# Minibinder design against an XRE family transcriptional regulator

The target was an XRE family transcriptional regulator from Bacilli.

Target sequence: MYSKEYSHAAIIAQNIKKYLSENKMLQKELAERVGIAPSTMTDYLKLRSRPSHGVIQKMADVFGVAKSDIDTTYKIEETQSLETMIDSASLFEEVKIDEEDRVAIKDLIRVYFLNKHQ

Starting binder: SDDERATNQYLRYLSRRMEGDLARLARVTGPDPESRRERYRLIRAVAVRGTIWEIVAEFGIVPPEVRERFRRIVRQARAAFARARRIDEAADAS

This is the structural model for those sequences.
Amino acid sequence: MYSKEYSHAAIIAQNIKKYLSENKMLQKELAERVGIAPSTMTDYLKLRSRPSHGVIQKMADVFGVAKSDIDTTYKIEETQSLETMIDSASLFEEVKIDEEDRVAIKDLIRVYFLNKHQ
Amino acid sequence: SDDERATNQYLRYLSRRMEGDLARLARVTGPDPESRRERYRLIRAVAVRGTIWEIVAEFGIVPPEVRERFRRIVRQARAAFARARRIDEAADAS
Repeated sequence: MYSKEYSHAAIIAQNIKKYLSENKMLQKELAERVGIAPSTMTDYLKLRSRPSHGVIQKMADVFGVAKSDIDTTYKIEETQSLETMIDSASLFEEVKIDEEDRVAIKDLIRVYFLNKHQ
Repeated sequence: SDDERATNQYLRYLSRRMEGDLARLARVTGPDPESRRERYRLIRAVAVRGTIWEIVAEFGIVPPEVRERFRRIVRQARAAFARARRIDEAADAS
């Protein structure tokens, strides 16, 4: 069975490669600017490990993009991802979260992500 | 980091609102229909914010003390919701 962690690592690696190309930057140069060893950067790109949130933030700063542009699993697809997260995050099974509540949750999360980038 | 700070601030805000609503829920003890409606409103508000807390926490680094505060709030909420149900059940039985 294909690992969820492998898919997540592949998404991040693909985005790092995209931004390296767009910025005409060598991976060694990115490693230097982020403060990691070139071998660590190679491990990320070959899917041998996944960068931490802190490393992703530093990469984002170097590229002038948001952390969610590199780790696009942070970006919540409007319908499928939010609905799944709401169902998974249900803490009080005896309390029904109705459709009105679900719309409100989605709106507040969207506002949170918008304000986070200010 | 600025991202970690923003997430932490929002999670603390949600926790404060949940704690406030739980404190208010504890004070609404009447058997009358208006009190029952208010308990229900507070219960939903806490549950909604708890859901948001969990989702937002998925996208950040949550300091241990922020996580422990939330775990405590959830335990308090479960107890408070059970008390509220007992009040409503007693009112229905009379």

All structures and effects on binding described here were predicted by computation, not measured.

## Helices 2 and 3 of the binder

With I52→T, the binder was predicted to hold the target more firmly. On binder helix 2, isoleucine had packed against the target's I105 and L108, while threonine kept only L108. Elsewhere, binder V48 reached target A104, T7 packed against target Y112, and Y10 hydrogen-bonded to the backbone of target L108. The smaller side chain may have let the helices settle closer together. This mutant became the running best.

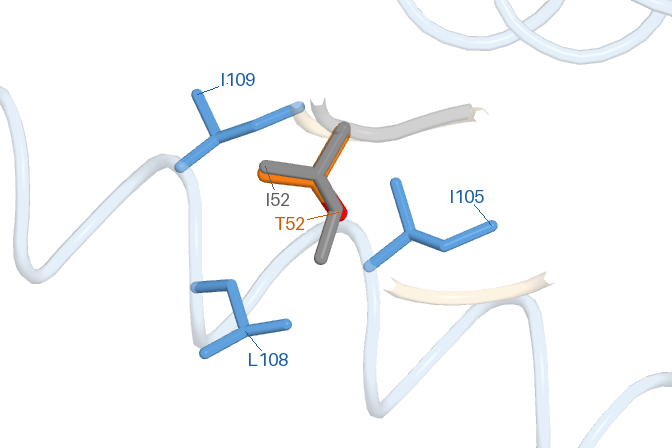
I52→T beside target I105, L108 and I109, with the old side chain gray, the new one orange and target residues blue. The close-ups each come from a single predicted structure, whose polar contacts are dashed; the text goes by what most predictions agree on, which may be fewer bonds.

When D3→T and F81→L were applied, predicted binding stayed about the same. Threonine in helix 1 rested against target K116 as aspartate had, so a negative charge there seemed dispensable. In helix 3, leucine traded the phenylalanine's contacts with target F92 and V95 for one with E94. The pose shifted, and a new salt bridge from binder E58 to target K67 may have offset the lost packing. The running best was unchanged.

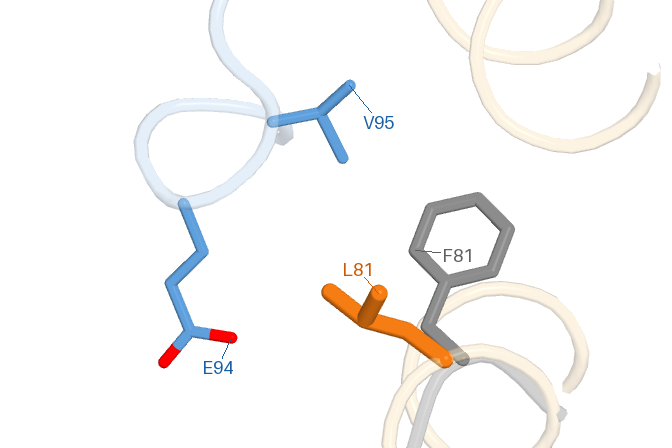
F81→L with target E94 and V95.

The E54→T and I55→T mutant was expected to bind far worse, and no reliable complex emerged. Both positions lay on helix 2, where E54 had touched target L91 and I55 had sat among target M85, I86 and I109. Threonine is shorter and more polar than isoleucine and probably filled that hydrophobic patch poorly, though the two mutations were not tested separately. Both were dropped.

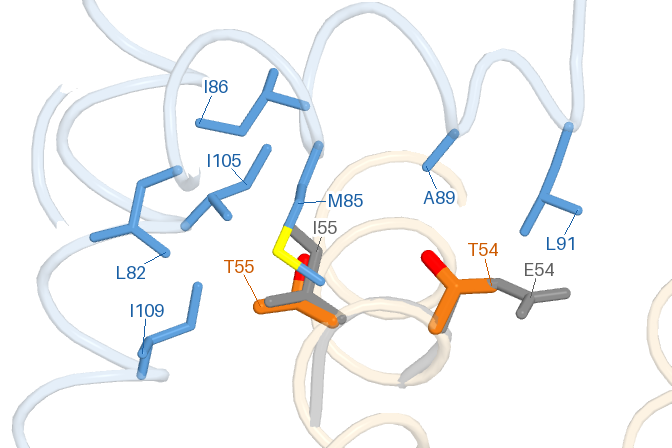
I55→T and E54→T near target M85, I86, L91 and I109.

Against the running best, V56→Y with R78→V likely lost on binding by a wide margin, again leaving the pose uncertain. Binder V56 had packed against target Y112, where a second bulky ring may not have fitted. Binder R78 had hydrogen-bonded to the backbone of target L91 and lain against F92, and a valine side chain could neither donate that bond nor reach as far. Either change could have been responsible, and neither was kept.

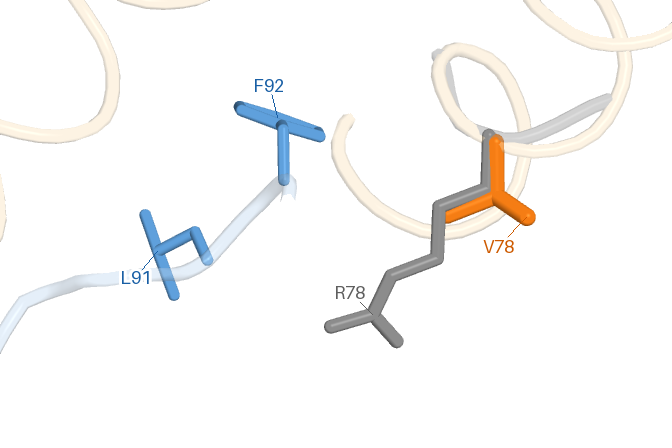
R78→V with target L91 and F92.

## Around the target's C-terminal helix

The Y10→F and F59→V form of the binder was predicted to grip the target more tightly. In helix 1, Y10 had touched target V111 and Y112 and hydrogen-bonded to the L108 backbone. Phenylalanine, lacking the hydroxyl, packed on L108 and Y112 instead. On helix 2, valine only grazed target M85, where F59 had met M85, Y112 and F113.

The pose shifted, bringing binder M18 against target F92 and binder R78 and F81 against target E93, with R78 forming a salt bridge. Several contacts with target L91 disappeared. The gain may have come from this reseating, although it could not be assigned to either mutation. The mutant became the running best.

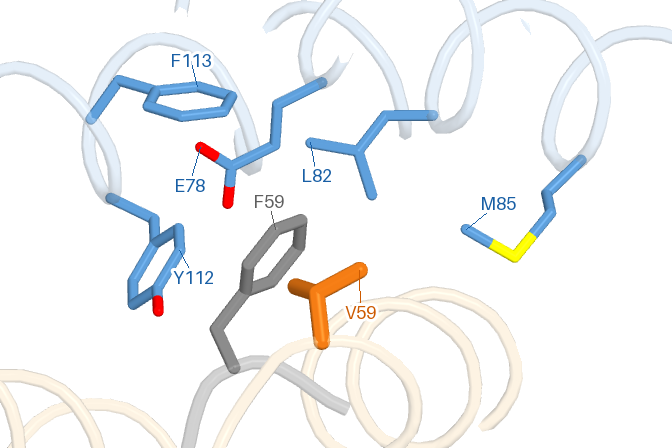
F59→V near target M85, Y112 and F113.

With D3→I and T52→N, the binder was predicted to hold the target far less firmly, and it found no dependable pose. Binder D3 had lain against target K116, and T52 against target L108. Asparagine lacks threonine's methyl group and would have offered that leucine a polar amide, while isoleucine removed a polar group near the binder's N-terminus. Their separate effects were unknown, and the pair was discarded.

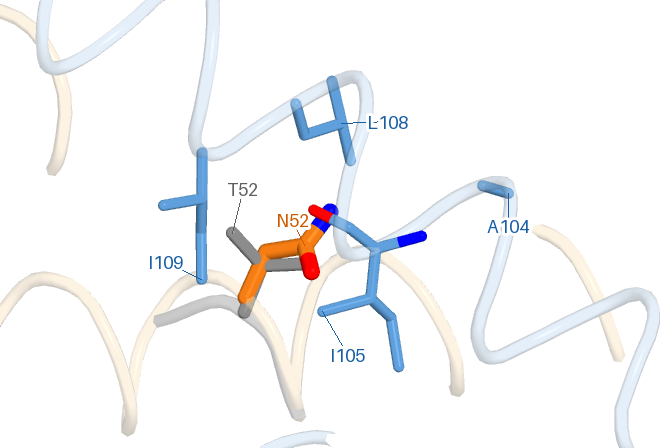
T52→N among target A104, I105, L108 and I109.

When D3→G was applied alone, predicted binding weakened sharply and no convincing complex remained. Glycine had no side chain to rest against target K116, and its flexibility may have frayed the start of helix 1. Threonine had been tolerated here in an earlier pair, suggesting that a small polar side chain mattered more than charge. One peripheral contact hardly explained so large a loss, however. D3 was retained.

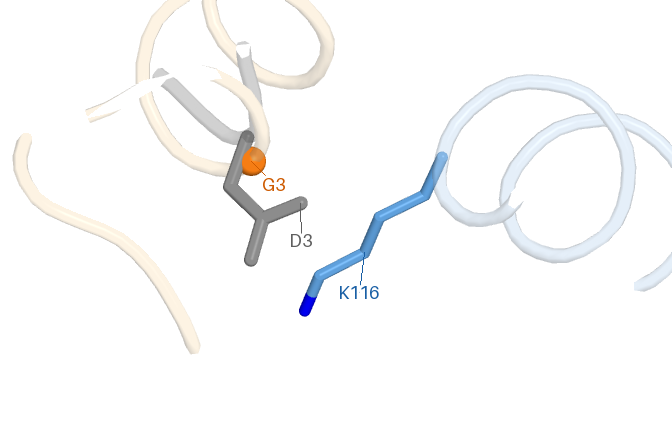
D3→G beside target K116.

## The central patch and the edges of the interface

The V48→Y and R78→N mutant was expected to bind worse. On helix 2, tyrosine kept the valine's contacts with target D101 and I105 and added A104 and L108. Asparagine, short and neutral, gave up the arginine's salt bridge to target E93 and only brushed L91 and F92. Binder M18 and F81 also lost their contacts with target F92 and E93, respectively. The extra helix packing apparently did not make up for a looser hold on the target's loop, and the running best stood.

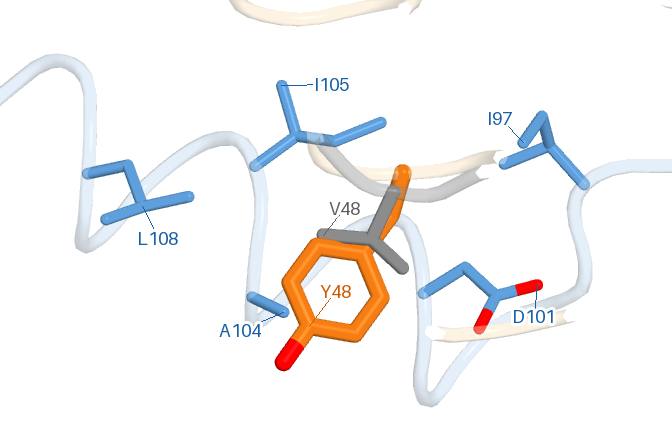
V48→Y with target D101, A104, I105 and L108.

Against the running best, F10→L with A47→V likely lost heavily on binding. Leucine at binder position 10 still touched target Y112 but no longer L108. Valine on helix 2 kept the alanine's contacts with target F92 and V95 and added I97. Binder R78 swapped its salt bridge with target E93 for its earlier bond to the L91 backbone, and M18 left target F92. Losing the ring or crowding the loop could each have undone the newer seating. Neither mutation was kept.

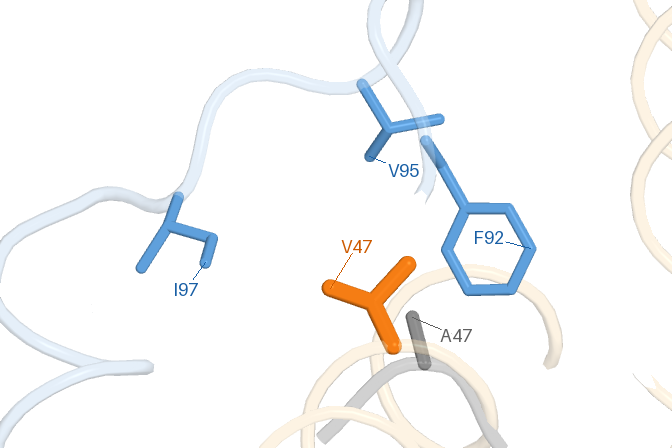
A47→V with target F92, V95 and I97.

The A6→R and V74→D form was predicted to grip the target less tightly. In helix 1, alanine had only skimmed target N115 and K116, whereas arginine hydrogen-bonded to the N115 backbone. In helix 3, aspartate touched target L91 in place of the valine's F92, and binder R78 and F81 both parted from target E93. A charge beside the loop's hydrophobic residues plausibly cost more than the new bond returned. The pair was dropped.

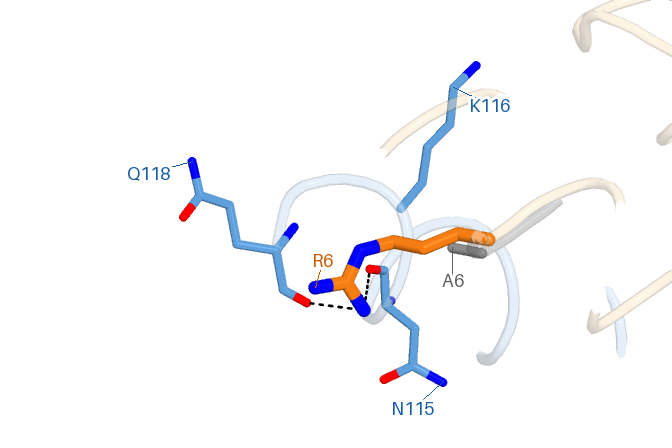
A6→R near target N115, K116 and Q118.

## Helix 2 along the target's loop

With V48→L and E54→K, the binder was predicted to hold the target about as firmly as before. Leucine added target A104 to the valine's contacts with D101 and I105. Binder E54 had been barely within reach of target F92, and lysine instead hydrogen-bonded to the backbone of target L91. These added contacts brought no clear computed benefit, so the running best stayed.

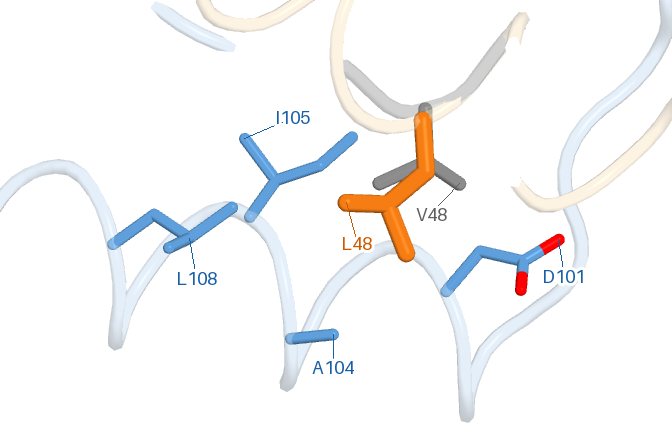
V48→L with target D101, A104, I105 and L108.

When D2→N and E54→Q were applied, predicted binding strengthened. Binder position 2 made no lasting contact with the target before or after. Glutamine at 54 hydrogen-bonded to the backbone of target S90 and packed against F92, which glutamate had only grazed. A neutral amide can both donate and accept hydrogen bonds, and is easier to place beside an aromatic ring than a carboxylate. That made Q54 the likelier contributor, though it was not tested alone. This mutant became the running best.

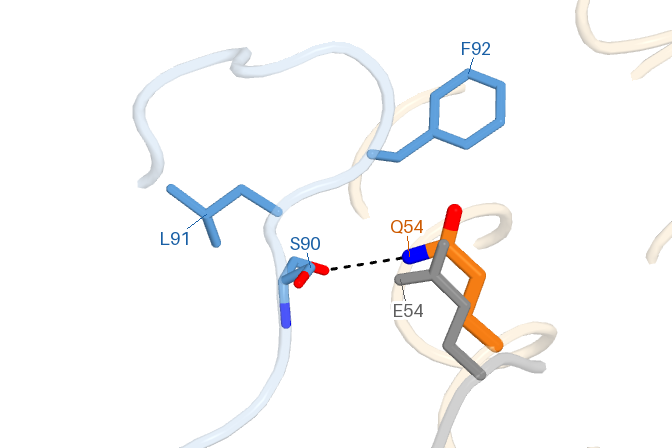
E54→Q beside target S90, L91 and F92.

The I43→V and F81→V mutant was expected to bind far worse. On helix 2, V43 kept the isoleucine's contact with target V95 and added F92. On helix 3, V81 touched only F92, where the phenylalanine had spanned target F92, E93 and V95. Binder T51 also lost a hydrogen bond to the target F92 backbone, and M18 lost its contact with that residue. Leucine at 81 had been tolerated in an earlier pair, so shrinking both residues to valine may have left the loop too little support. Both were discarded.

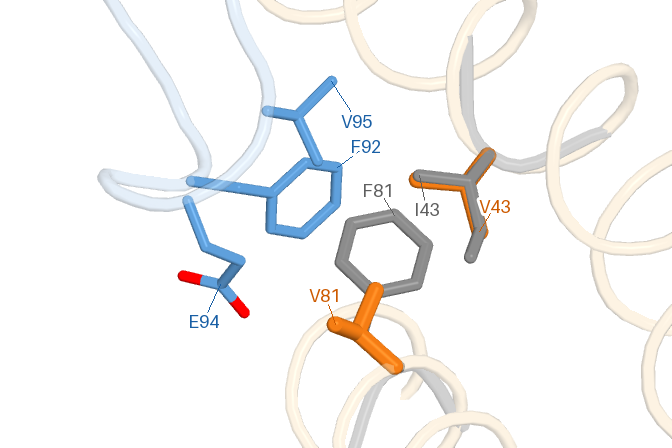
F81→V and I43→V with target F92, E94 and V95.

Against the running best, I43→M with Q54→I likely lost on binding. Methionine packed on target V95 just as isoleucine had. I54 still touched target F92 but could not form the glutamine's bond to the S90 backbone, and binder T51 lost its bond to the F92 backbone too. Binder R44 gained a salt bridge to target E100, but the loss of two bonds to the loop probably mattered more. The running best was unchanged.

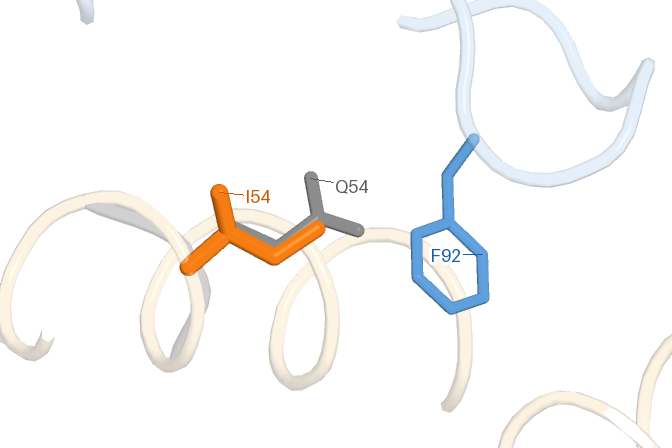
Q54→I beside target F92.

## The middle and ends of helix 2

The V48→A and T51→W form was predicted to grip the target far less tightly, with no trustworthy pose. Binder V48 had covered target D101, A104 and I105, much of which alanine would be too short to reach. Binder T51 had packed on target I105 and bonded to the F92 backbone. Tryptophan removed that hydroxyl and was probably too large for the space. Either could have disrupted the complex, and neither was kept.

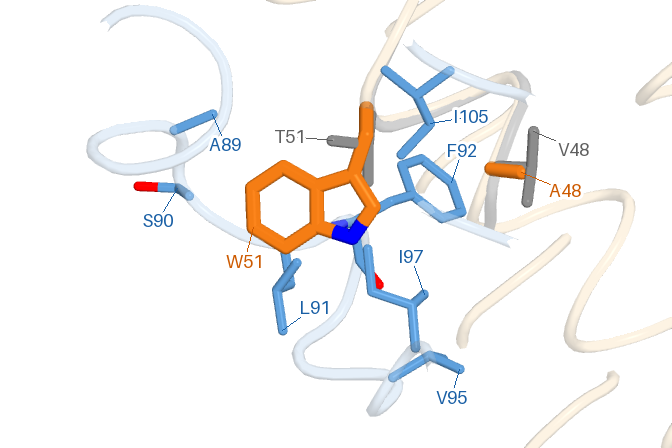
T51→W and V48→A near target L91, F92, V95 and I105.

With R44→F and V59→L, the binder was predicted to hold the target less firmly. Phenylalanine exchanged the arginine's salt bridges with target D98 and D101 for packing on V95. Leucine packed on target M85, which valine had only brushed. Binder M18, V46 and T51 all lost contacts with target F92. Removing a positive charge from an acidic patch was a plausible cause, though the larger residue at 59 may also have altered the seating. The pair was dropped.

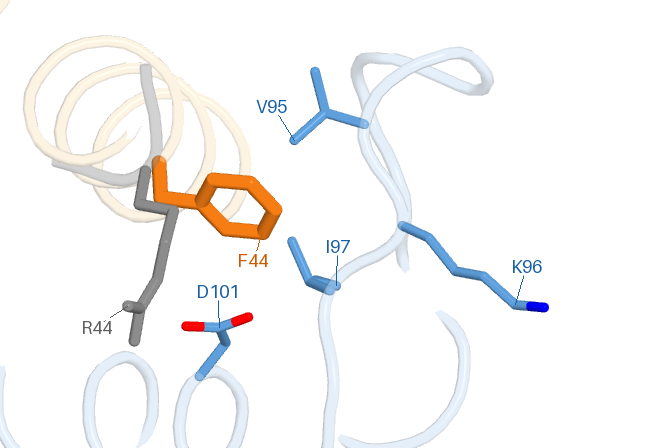
R44→F with target V95, I97 and D101.

## The whole interface

The best design carried D2→N, Y10→F, I52→T, E54→Q and F59→V. It formed a confidently modelled interface and was predicted to bind far better than the starting design.

Final binder: SNDERATNQFLRYLSRRMEGDLARLARVTGPDPESRRERYRLIRAVAVRGTTWQIVAEVGIVPPEVRERFRRIVRQARAAFARARRIDEAADAS

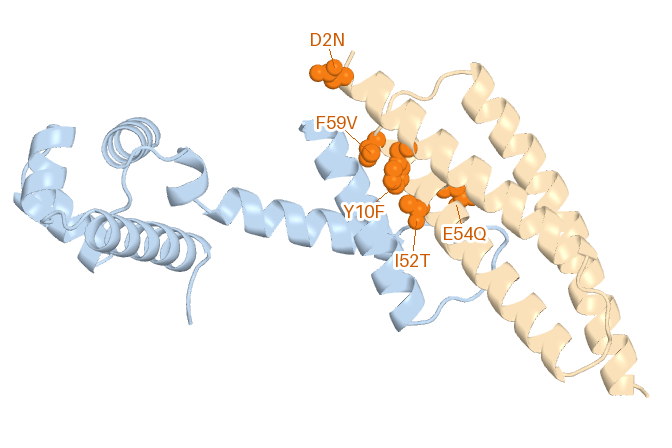
The final complex, with the target pale blue, the binder pale orange and the mutated side chains as orange spheres.

The predictions favored a binder that enclosed the target's loop residues F92 and V95 with hydrophobic side chains, here M18, I43, V46, A47, F70, V74, A77 and F81. Binder T51 and Q54 supplied hydrogen bonds to the loop's backbone, while R78 paired with target E93 and R44 with target D98 and D101.

Along the target's helices, they favored aliphatic residues at binder positions 48, 55 and 56, a small threonine at 52 against target L108, and a phenylalanine at 10 across target L108 and Y112. Valine suited binder position 59, and a small polar residue suited position 3.

The clearest thing to avoid was glycine at binder position 3. On the weaker evidence of paired mutations, the predictions also disfavored bulky rings at 48, 51 and 56, polar residues at 55 and 74, valine at 81, and removal of either arginine. Added contacts did not reliably help, especially when the hold on target F92 and E93 loosened.